# Design review: a minibinder for a *Cupriavidus metallidurans* kinase

The target was 4-diphosphocytidyl-2-C-methyl-D-erythritol kinase from *Cupriavidus metallidurans*, an enzyme of isoprenoid precursor synthesis.

Target sequence: MTVGTALPPPELRNCPAPAKLNLFLHVTGRRPDGYHTLQTVFQLIDWSDTLHFHRRDDGVITRVTDIPGVPADTDLVVRAARAMQAASGTRFGVDIAIDKILPMGGGIGGGSSDAATTLLALNRLWGVNLPREELMRIGLSLGADVPVFVFGQNAFAEGVGEELTPVALPDSWFVVIHPRQHVPTAAIFSDERLTRNSPISIVADFAACTNKFAFGRNDLETIATAKFGEVARALEWLKNYSPHARMTGSGACVFARFEDEQTAQRVMERLPSEWDGRCVKSLSHHPLATFA

Its site spanned loops, helices and strands, with a mix of nonpolar, polar and charged side chains. The binder had 82 residues and at first could not be reliably placed on the target.

Starting sequence: GDEEAIEYVEKFIENHIFANELEREVYELILEIMKKAKEEGSSEEQDEKIYDLYLFRLLILMAENDEEDRKEILEYLEKEEK

This is the structural model for those sequences.
């Protein structure tokens, strides 16, 4: 423990882990330095897992919630806690409980958000006070989407998602649909039809765009819709209500933006029963952004 | 130059927290190809291979906490090493 710093209470409850959308996603060509392979804009949305943390004095890290199909040793939240322990040198442990409502593998960053919330929460719970930049560096080792959640703002992203510049986005409502079909990321990236040399944009081009939700495209979407019929069907259905409907990330979720809640709710009322859907509001910042 | 690029990657490997052994293997292969190119002369084939390895790094880092997706990525990358 640092001398002169009061120890925080032993518990942090109701820590939100919000999802994200990719408003566009371009697989770009090799830069001269060889590092950048994508550009995207991350939109945080008000749809969250909820995490609860209880500090332990014995250094033990335990996920106390049973999550079928996700062994604790491989769960990003446990890995995030171990990484925080190693980076800070703390002797503390933690019990982690998760109210998991975000679909796994949906292109909305659920697991990555849980990991980021763990980093942010433990930064406070353990009183280790690492700077945001250090938490973002740790986050990249856990997954490409983890840094943006630690960054805590809507952002134009480059590299593999870790080179972040804040962007202003209009208040929005989204209809997000999960078509109940798994889309393996490797199936998209291994397909020779995937565009791998989209032109590089600068953040100013995006910022100047009058309809930011029409900017660019999702390069992964073309492959996903060609290979995964329910993704294609859900996307075409949603395009009847908004011509700029898109897949987020590598799928399977698709989304459309609406200016007001009533319009989004009317679309949700027509949602076919074979798909899962939710009307969600945009976020301007991560609820735990001040924890770094 | 070639020497500067090699030194950059070596420094990166020393300081980077790798997500898993596959990410490390990708970077070690990049470095191996760069060093061979310095000794033997570069080629378009070597440059394309380095580019593909950076894309495989993207794939590894984009994998969510989904064990099935991780297994499929690993299987694919093992084929590409051969």
């Amino acid at each position: 423990m640092t001398v002169g710093t009061a120890l925080p209470p032993p518990e942090l409850r109701n820590c939100p882990a919000p999802a994200k959308l990719n408003l566009f996603l371009h697989v770009t060509g090799r830069r001269p330095d060889g590092y950048h392979t994508l550009q995207t804009v991350f939109q945080l949305i008000d749809w969250s897992d909820t995490l609860h943390f209880h500090r332990r004095d014995d250094g033990v890290i335990t996920r106390v919630t049973d999550i079928p199909g996700v062994p604790a040793d491989t769960d990003l939240v446990v890995r995030a806690a171990r990484a925080m322990q190693a980076a800070s040198g703390t002797r503390f442990g933690v019990d982690i409980a998760i109210d998991k409502i975000l679909p796994m593998g949906g292109g909305i960053g659920g697991g990555s958000s849980d990991a980021a919330t763990t980093l942010l929460a433990l930064n406070r719970l353990w009183g280790v006070n690492l700077p945001r930049e250090e938490l973002m560096r740790i986050g990249l080792s856990l997954g490409a989407d983890v840094p943006v959640f630690v960054f805590g703002q809507n952002a134009f992203a480059e590299g593999v998602g870790e080179e972040l510049t804040p962007v202003a986005l209009p208040d929005s409502w989204f209809v997000v649909i999960h078509p109940r079909q798994h889309v393996p990321t490797a199936a998209i990236f291994s397909d020779e039809r995937l565009t791998r040399n989209s032109p590089i944009s600068i953040v100013a081009d995006f910022a100047a765009c009058t309809n930011k939700f029409a900017f660019g495209r999702n390069d992964l979407e073309t492959i996903a819709t060609a290979k995964f019929g329910e993704v294609a069907r859900a996307l075409e259905w949603l395009k009847n209500y908004s011509p700029h409907a898109r897949m987020t990330g590598s799928g399977a979720c698709v989304f459309a933006r609406f200016e007001d809640e009533q319009t989004a709710q009317r679309v949700m009322e027509r949602l076919p029963s074979e798909w899962d859907g939710r009307c969600v509001k945009s976020l301007s910042h991560h609820p735990l952004a001040t924890f770094a | 130059g070639d020497e500067e690029a090699i030194e950059y990657v070596e420094k990166f490997i020393e300081n980077h927290i790798f997500a898993n052994e596959l990410e490390r293997e990708v970077y070690e292969l990049i470095l191996e190809i760069m060093k061979k190119a310095k000794e033997e002369g570069s080629s378009e084939e070597q440059d394309e291979k380095i580019y593909d390895l950076y894309l495989f790094r993207l794939l590894i880092l984009m994998a969510e906490n989904d064990e099935e997706d991780r297994k499929e990525i690993l299987e694919y990358l093992e084929k590409e090493e051969k």

Every verdict on binding came from a predicted interface, so structures and outcomes alike were computed, not measured. Each step changed the incumbent, the best binder so far, and was judged against it.

## Step 1: Leu58 to glutamine, Glu64 to alanine, Asp69 to phenylalanine

Glutamine went in place of Leu58 (helix 3), alanine in place of Glu64 (a loop) and phenylalanine in place of Asp69 (helix 4). The set was predicted to be unfavorable for binding. Neither design had a dependable pose, so contacts could not explain why.

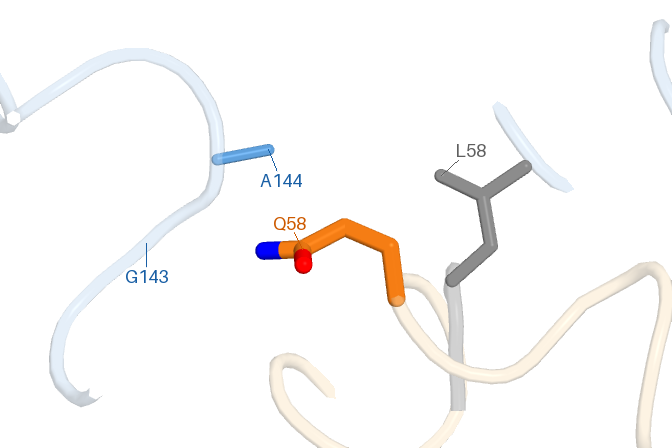
Glutamine in place of Leu58 near target Gly143 and Ala144, with the old binder overlaid (old side chain gray, new orange, target residues blue). Throughout, dashed lines are the polar contacts of just the one model drawn; only those that persist from model to model count as bonds in the text.

## Step 2: Leu61 to arginine

The variant with arginine in place of Leu61, a new positive charge on helix 3, was expected to bind less strongly. Its placement remained uncertain.

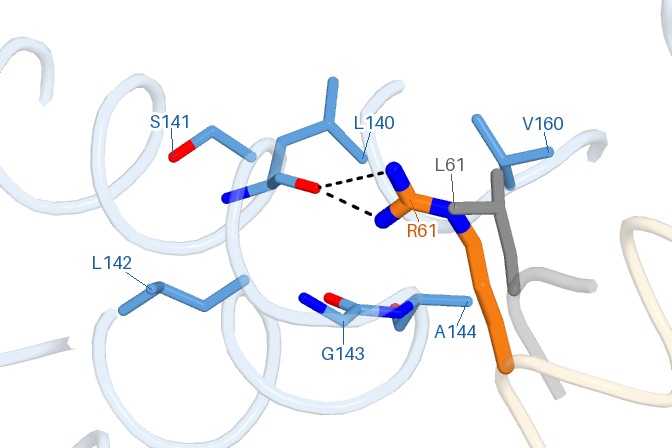
Arginine in place of Leu61, with target Leu140 through Ala144 and Val160.

## Step 3: Leu61 to arginine, Tyr76 to leucine

Arginine in place of Leu61 was paired with leucine in place of Tyr76 on helix 4. Modelling suggested a less potent binder than the incumbent, again without trustworthy contacts.

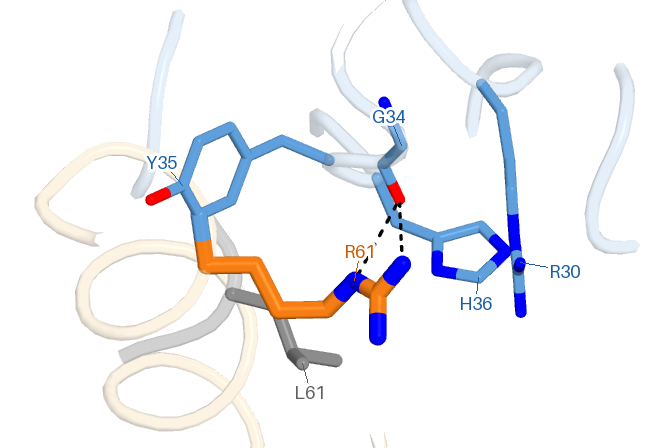
Arginine in place of Leu61, old binder overlaid, with target Arg30, Tyr35 and His36.

## Step 4: Ala19 to histidine

Histidine in place of Ala19 put a polar ring in a binder loop. The computed call was a loss of binding, with no settled pose to interpret.

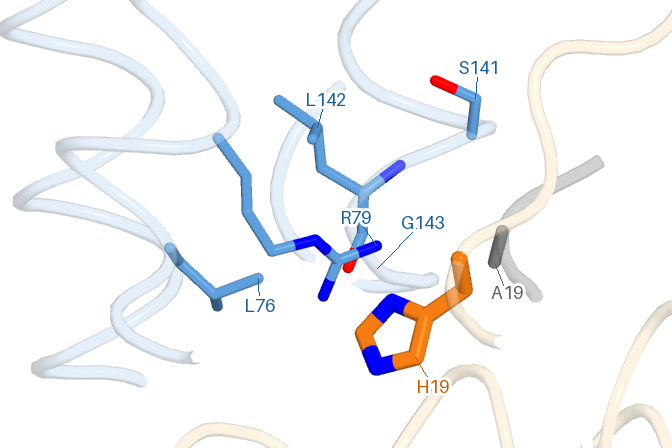
Histidine in place of Ala19, with target Arg79, Ser141 and Leu142.

## Step 5: Asn15 to alanine, Glu72 to glutamine

Alanine in place of Asn15 removed an amide from helix 1, and glutamine in place of Glu72 removed a charge from helix 4. The pair was predicted to disfavor complex formation, and the interface stayed unresolved.

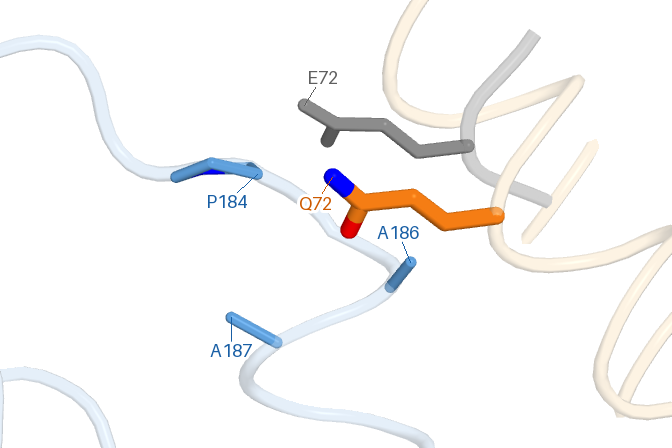
Glutamine in place of Glu72, with target Pro184, Ala186 and Ala187.

## Step 6: Asp47 to glutamine, Leu55 and Asp69 to tryptophan

Helix 3 took glutamine in place of Asp47 and tryptophan in place of Leu55, while helix 4 took tryptophan in place of Asp69. This variant was modelled as a worse binder than the incumbent. The two large rings brought no definite placement.

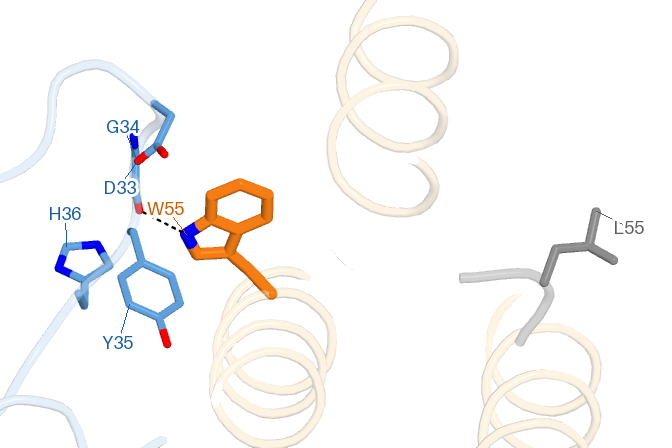
Tryptophan in place of Leu55, old binder overlaid, with target Asp33 through His36.

## Step 7: Ala5 to isoleucine

Isoleucine in place of Ala5 added nonpolar bulk to helix 1. It was computed to be unfavorable for binding, for reasons the uncertain pose left open.

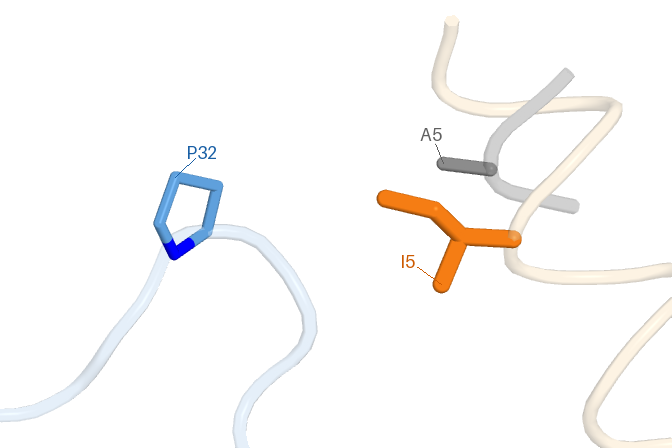
Isoleucine in place of Ala5, with target Pro32.

## Step 8: Asp47 to methionine

With methionine in place of Asp47, helix 3 carried one fewer acidic side chain. The variant was expected to bind less strongly and had no credible pose. The starting design remained the incumbent.

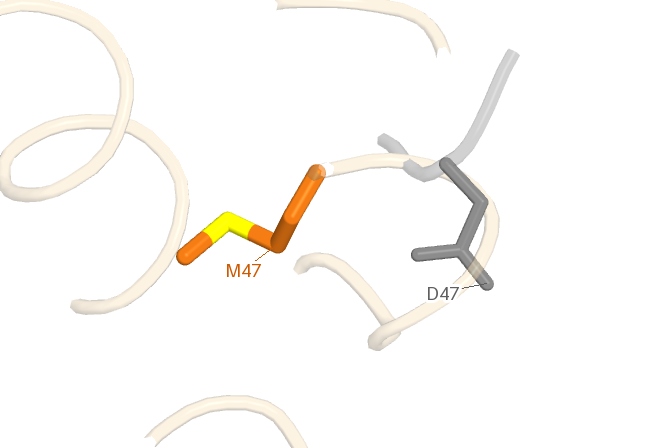
Methionine in place of Asp47, old binder overlaid, with no target residue close enough to draw.

## Step 9: Phe56 to leucine

Leucine went in place of Phe56, a helix 3 residue with no assignable contacts. The change was predicted to make the binder more potent and was kept.

A reliable pose emerged, with Leu56 against target Phe189. The smaller side chain may have fitted that ring better while keeping the contact nonpolar.

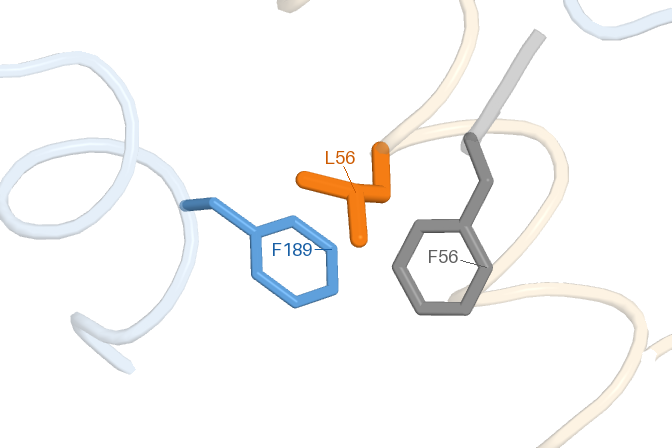
Leucine in place of Phe56, with target Phe189.

## Step 10: Tyr8 to glutamate

Glutamate went in place of Tyr8, which grazed target Tyr35 from helix 1. The computed call was essentially no change in binding, and the incumbent stayed.

Glu8 found no lasting partner, and binder Asp69 stopped packing against target His182. The tyrosine's light contact had probably contributed little.

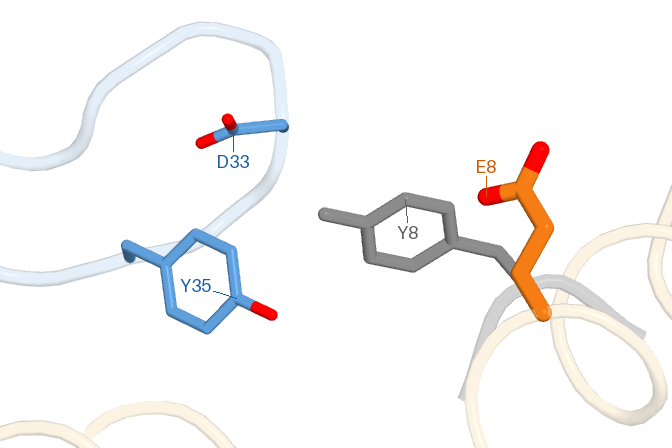
Glutamate in place of Tyr8, with target Asp33 and Tyr35.

## Step 11: Arg57 to methionine

Methionine went in place of Arg57, which brushed target Tyr35 and Val160 from helix 3. The change was predicted to favor complex formation strongly and was carried forward.

Met57 itself made no consistent target contact. However, binder His16 gained a hydrogen bond to the backbone of target Ser141 and packed against target Leu142. A hydrogen bond with target Arg79 moved from the binder's backbone at Ala19 to Ile17. Binder Leu55 and Leu61 lost their packing against target His36 and Val160, respectively. The benefit was probably indirect: removing a long, charged side chain may have let the binder settle differently.

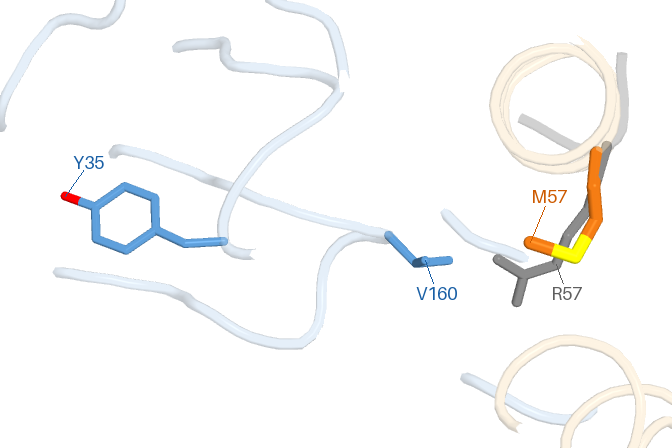
Methionine in place of Arg57, with target Tyr35 and Val160.

## Step 12: Asp2 to proline, Tyr8 to glutamate, Tyr76 to leucine

Proline went in place of Asp2, glutamate in place of Tyr8 and leucine in place of Tyr76. Asp2, at the start of helix 1, had no regular partner, while Tyr8 now lay against target Val160 and Tyr76 against target Phe189 and Ser190. The variant was modelled as a better binder and became the incumbent.

Pro2 stayed out of the interface. Glu8 packed against and hydrogen-bonded to target Tyr35, and Leu76 added target Ala186 to the tyrosine's partners. Binder Asp52 gained packing with target Phe189, as did binder Met62 with target Leu38 and Leu220. Binder Leu55 left target Phe189, and binder Leu61 lost a backbone hydrogen bond with target Ala144.

Leucine may have suited the largely nonpolar patch on the target helix, but no single change could be credited.

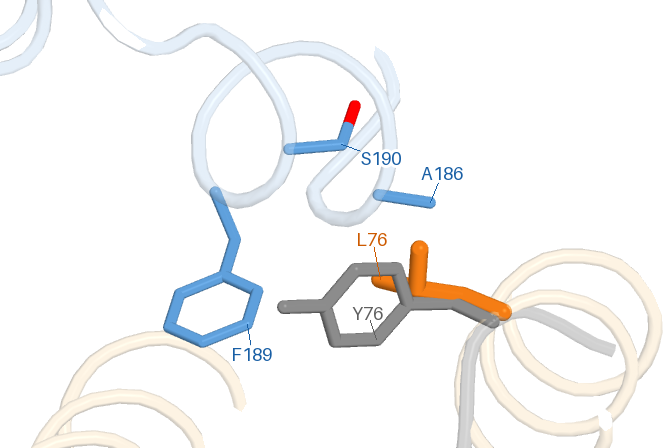
Leucine in place of Tyr76, with target Ala186, Phe189 and Ser190.

## Step 13: Gln46 to asparagine, Glu78 to lysine

Asparagine in place of Gln46 (helix 3) and lysine in place of Glu78 (helix 4) altered two positions without persistent target contacts. The pair was predicted to be about neutral for binding and was not kept. Neither new residue engaged the target, which probably explained why even a charge reversal was tolerated.

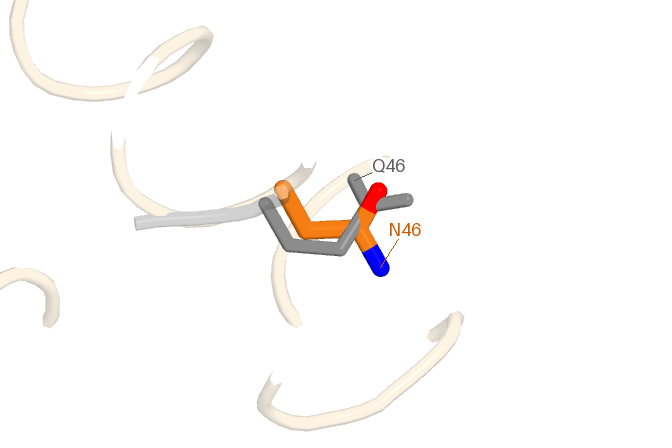
Asparagine in place of Gln46, with no target residue close enough to draw.

## Step 14: Leu61 to arginine, Glu80 to isoleucine

Arginine went in place of Leu61, which lightly touched target Ala144 and Val160, and isoleucine in place of Glu80, which had no stable target contact from helix 4. The variant was expected to bind more strongly, and both changes were kept.

Arg61 packed against target Val160, and Ile80 just reached target Phe189. Binder Glu8 lost its hydrogen bond and packing with target Tyr35, and binder His16 its packing with target Leu142. Arginine's long hydrocarbon stem may have suited the valine once this pose was established. Alone it had fared worse in step 2, so either the background mattered or Ile80 supplied the gain.

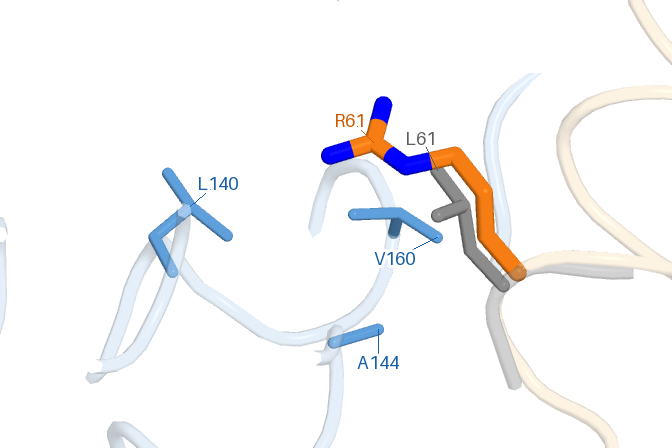
Arginine in place of Leu61, with target Leu140, Ala144 and Val160.

## Step 15: Leu55 to glutamate

Glutamate went in place of Leu55, which nestled against target Val27, His36 and Arg196. Modelling suggested a far less potent binder, and the change was dropped.

The binder could no longer be placed reliably. Despite the nearby arginine, burying a carboxylate where leucine had packed was probably too costly.

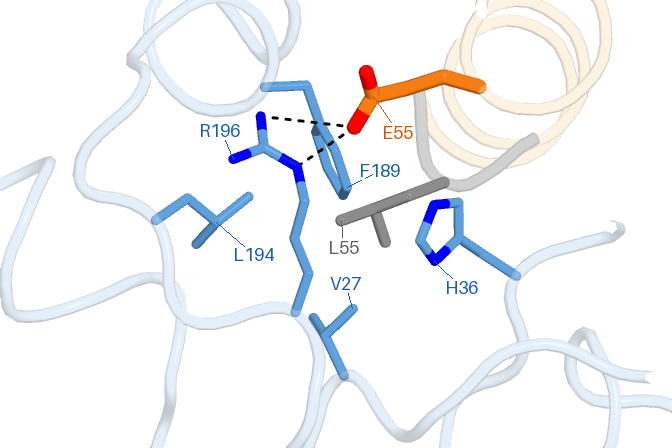
Glutamate in place of Leu55, with target Val27, His36, Phe189 and Arg196.

## Step 16: Glu8 to aspartate, Leu58 to glutamate

Aspartate went in place of Glu8, which only skimmed target Tyr35, and glutamate in place of Leu58, which rested on target Thr37, Leu38 and Val160. The computed call was a large loss of binding, and the incumbent stayed.

Asp8 had no lasting contact, and Glu58 retained only target Leu38. Binder Gly1 and His16 lost hydrogen bonds to the backbones of target Asp33 and Ser141, respectively, and binder Ala5 left target Tyr35. Instead, binder His16 and Ala19 packed against target Ser141 and Leu142, and binder Arg61 hydrogen-bonded to the backbone of target Leu140. Charge on a nonpolar patch at position 58 seemed the likelier cause, though neither change was tested alone.

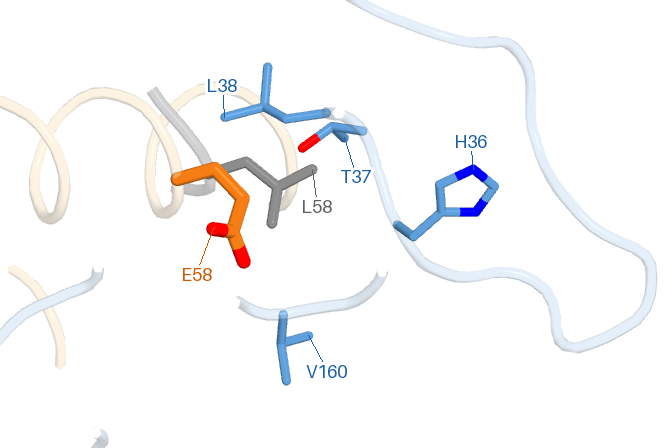
Glutamate in place of Leu58, with target Thr37, Leu38 and Val160.

## The resulting design

The best design came from step 14 and was predicted to bind far better than the start, with a confidently modelled interface. It carried Pro2, Glu8, Leu56, Met57, Arg61, Leu76 and Ile80.

Final sequence: GPEEAIEEVEKFIENHIFANELEREVYELILEIMKKAKEEGSSEEQDEKIYDLYLLMLLIRMAENDEEDRKEILELLEKIEK

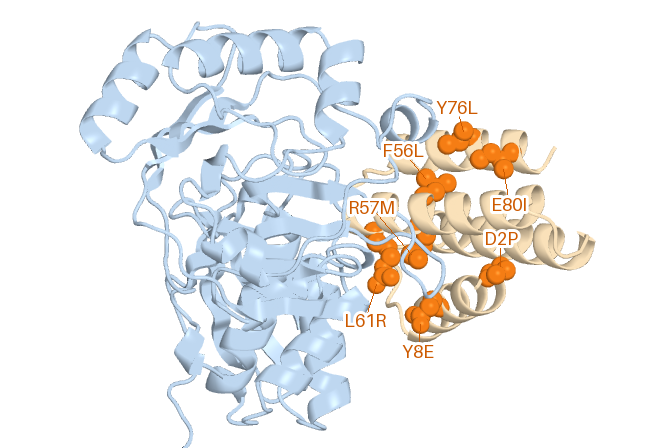
The final complex, target pale blue and binder pale orange, with changed side chains as orange spheres.

## What the predictions favored

The predictions favored aliphatic side chains along binder helix 3: Leu55 against target Val27 and His36, Leu56 and Leu59 against target Phe189, Leu58 against target Leu38 and Val160, and Met62 against target Leu25 and Leu38. Binder Leu76 extended the cover of target Phe189, while binder Ala5, Tyr51 and Tyr54 gathered around target Tyr35.

Polar contacts, mostly untested individually, complemented this packing. Binder Glu48 and Asp52 formed salt bridges with target Arg30 and Arg196, respectively. Hydrogen bonds joined binder His16 and the Ile17 backbone to target Ser141 and Arg79, binder Glu64 to the target backbone at Gly105 and Gly110, and binder Asn65 and Asp69 to target Thr185 and His182.

The clearest preferences were leucine over phenylalanine at binder position 56 and methionine over arginine at 57. The predictions argued against negative charge on the nonpolar face, at position 55 and probably at 58.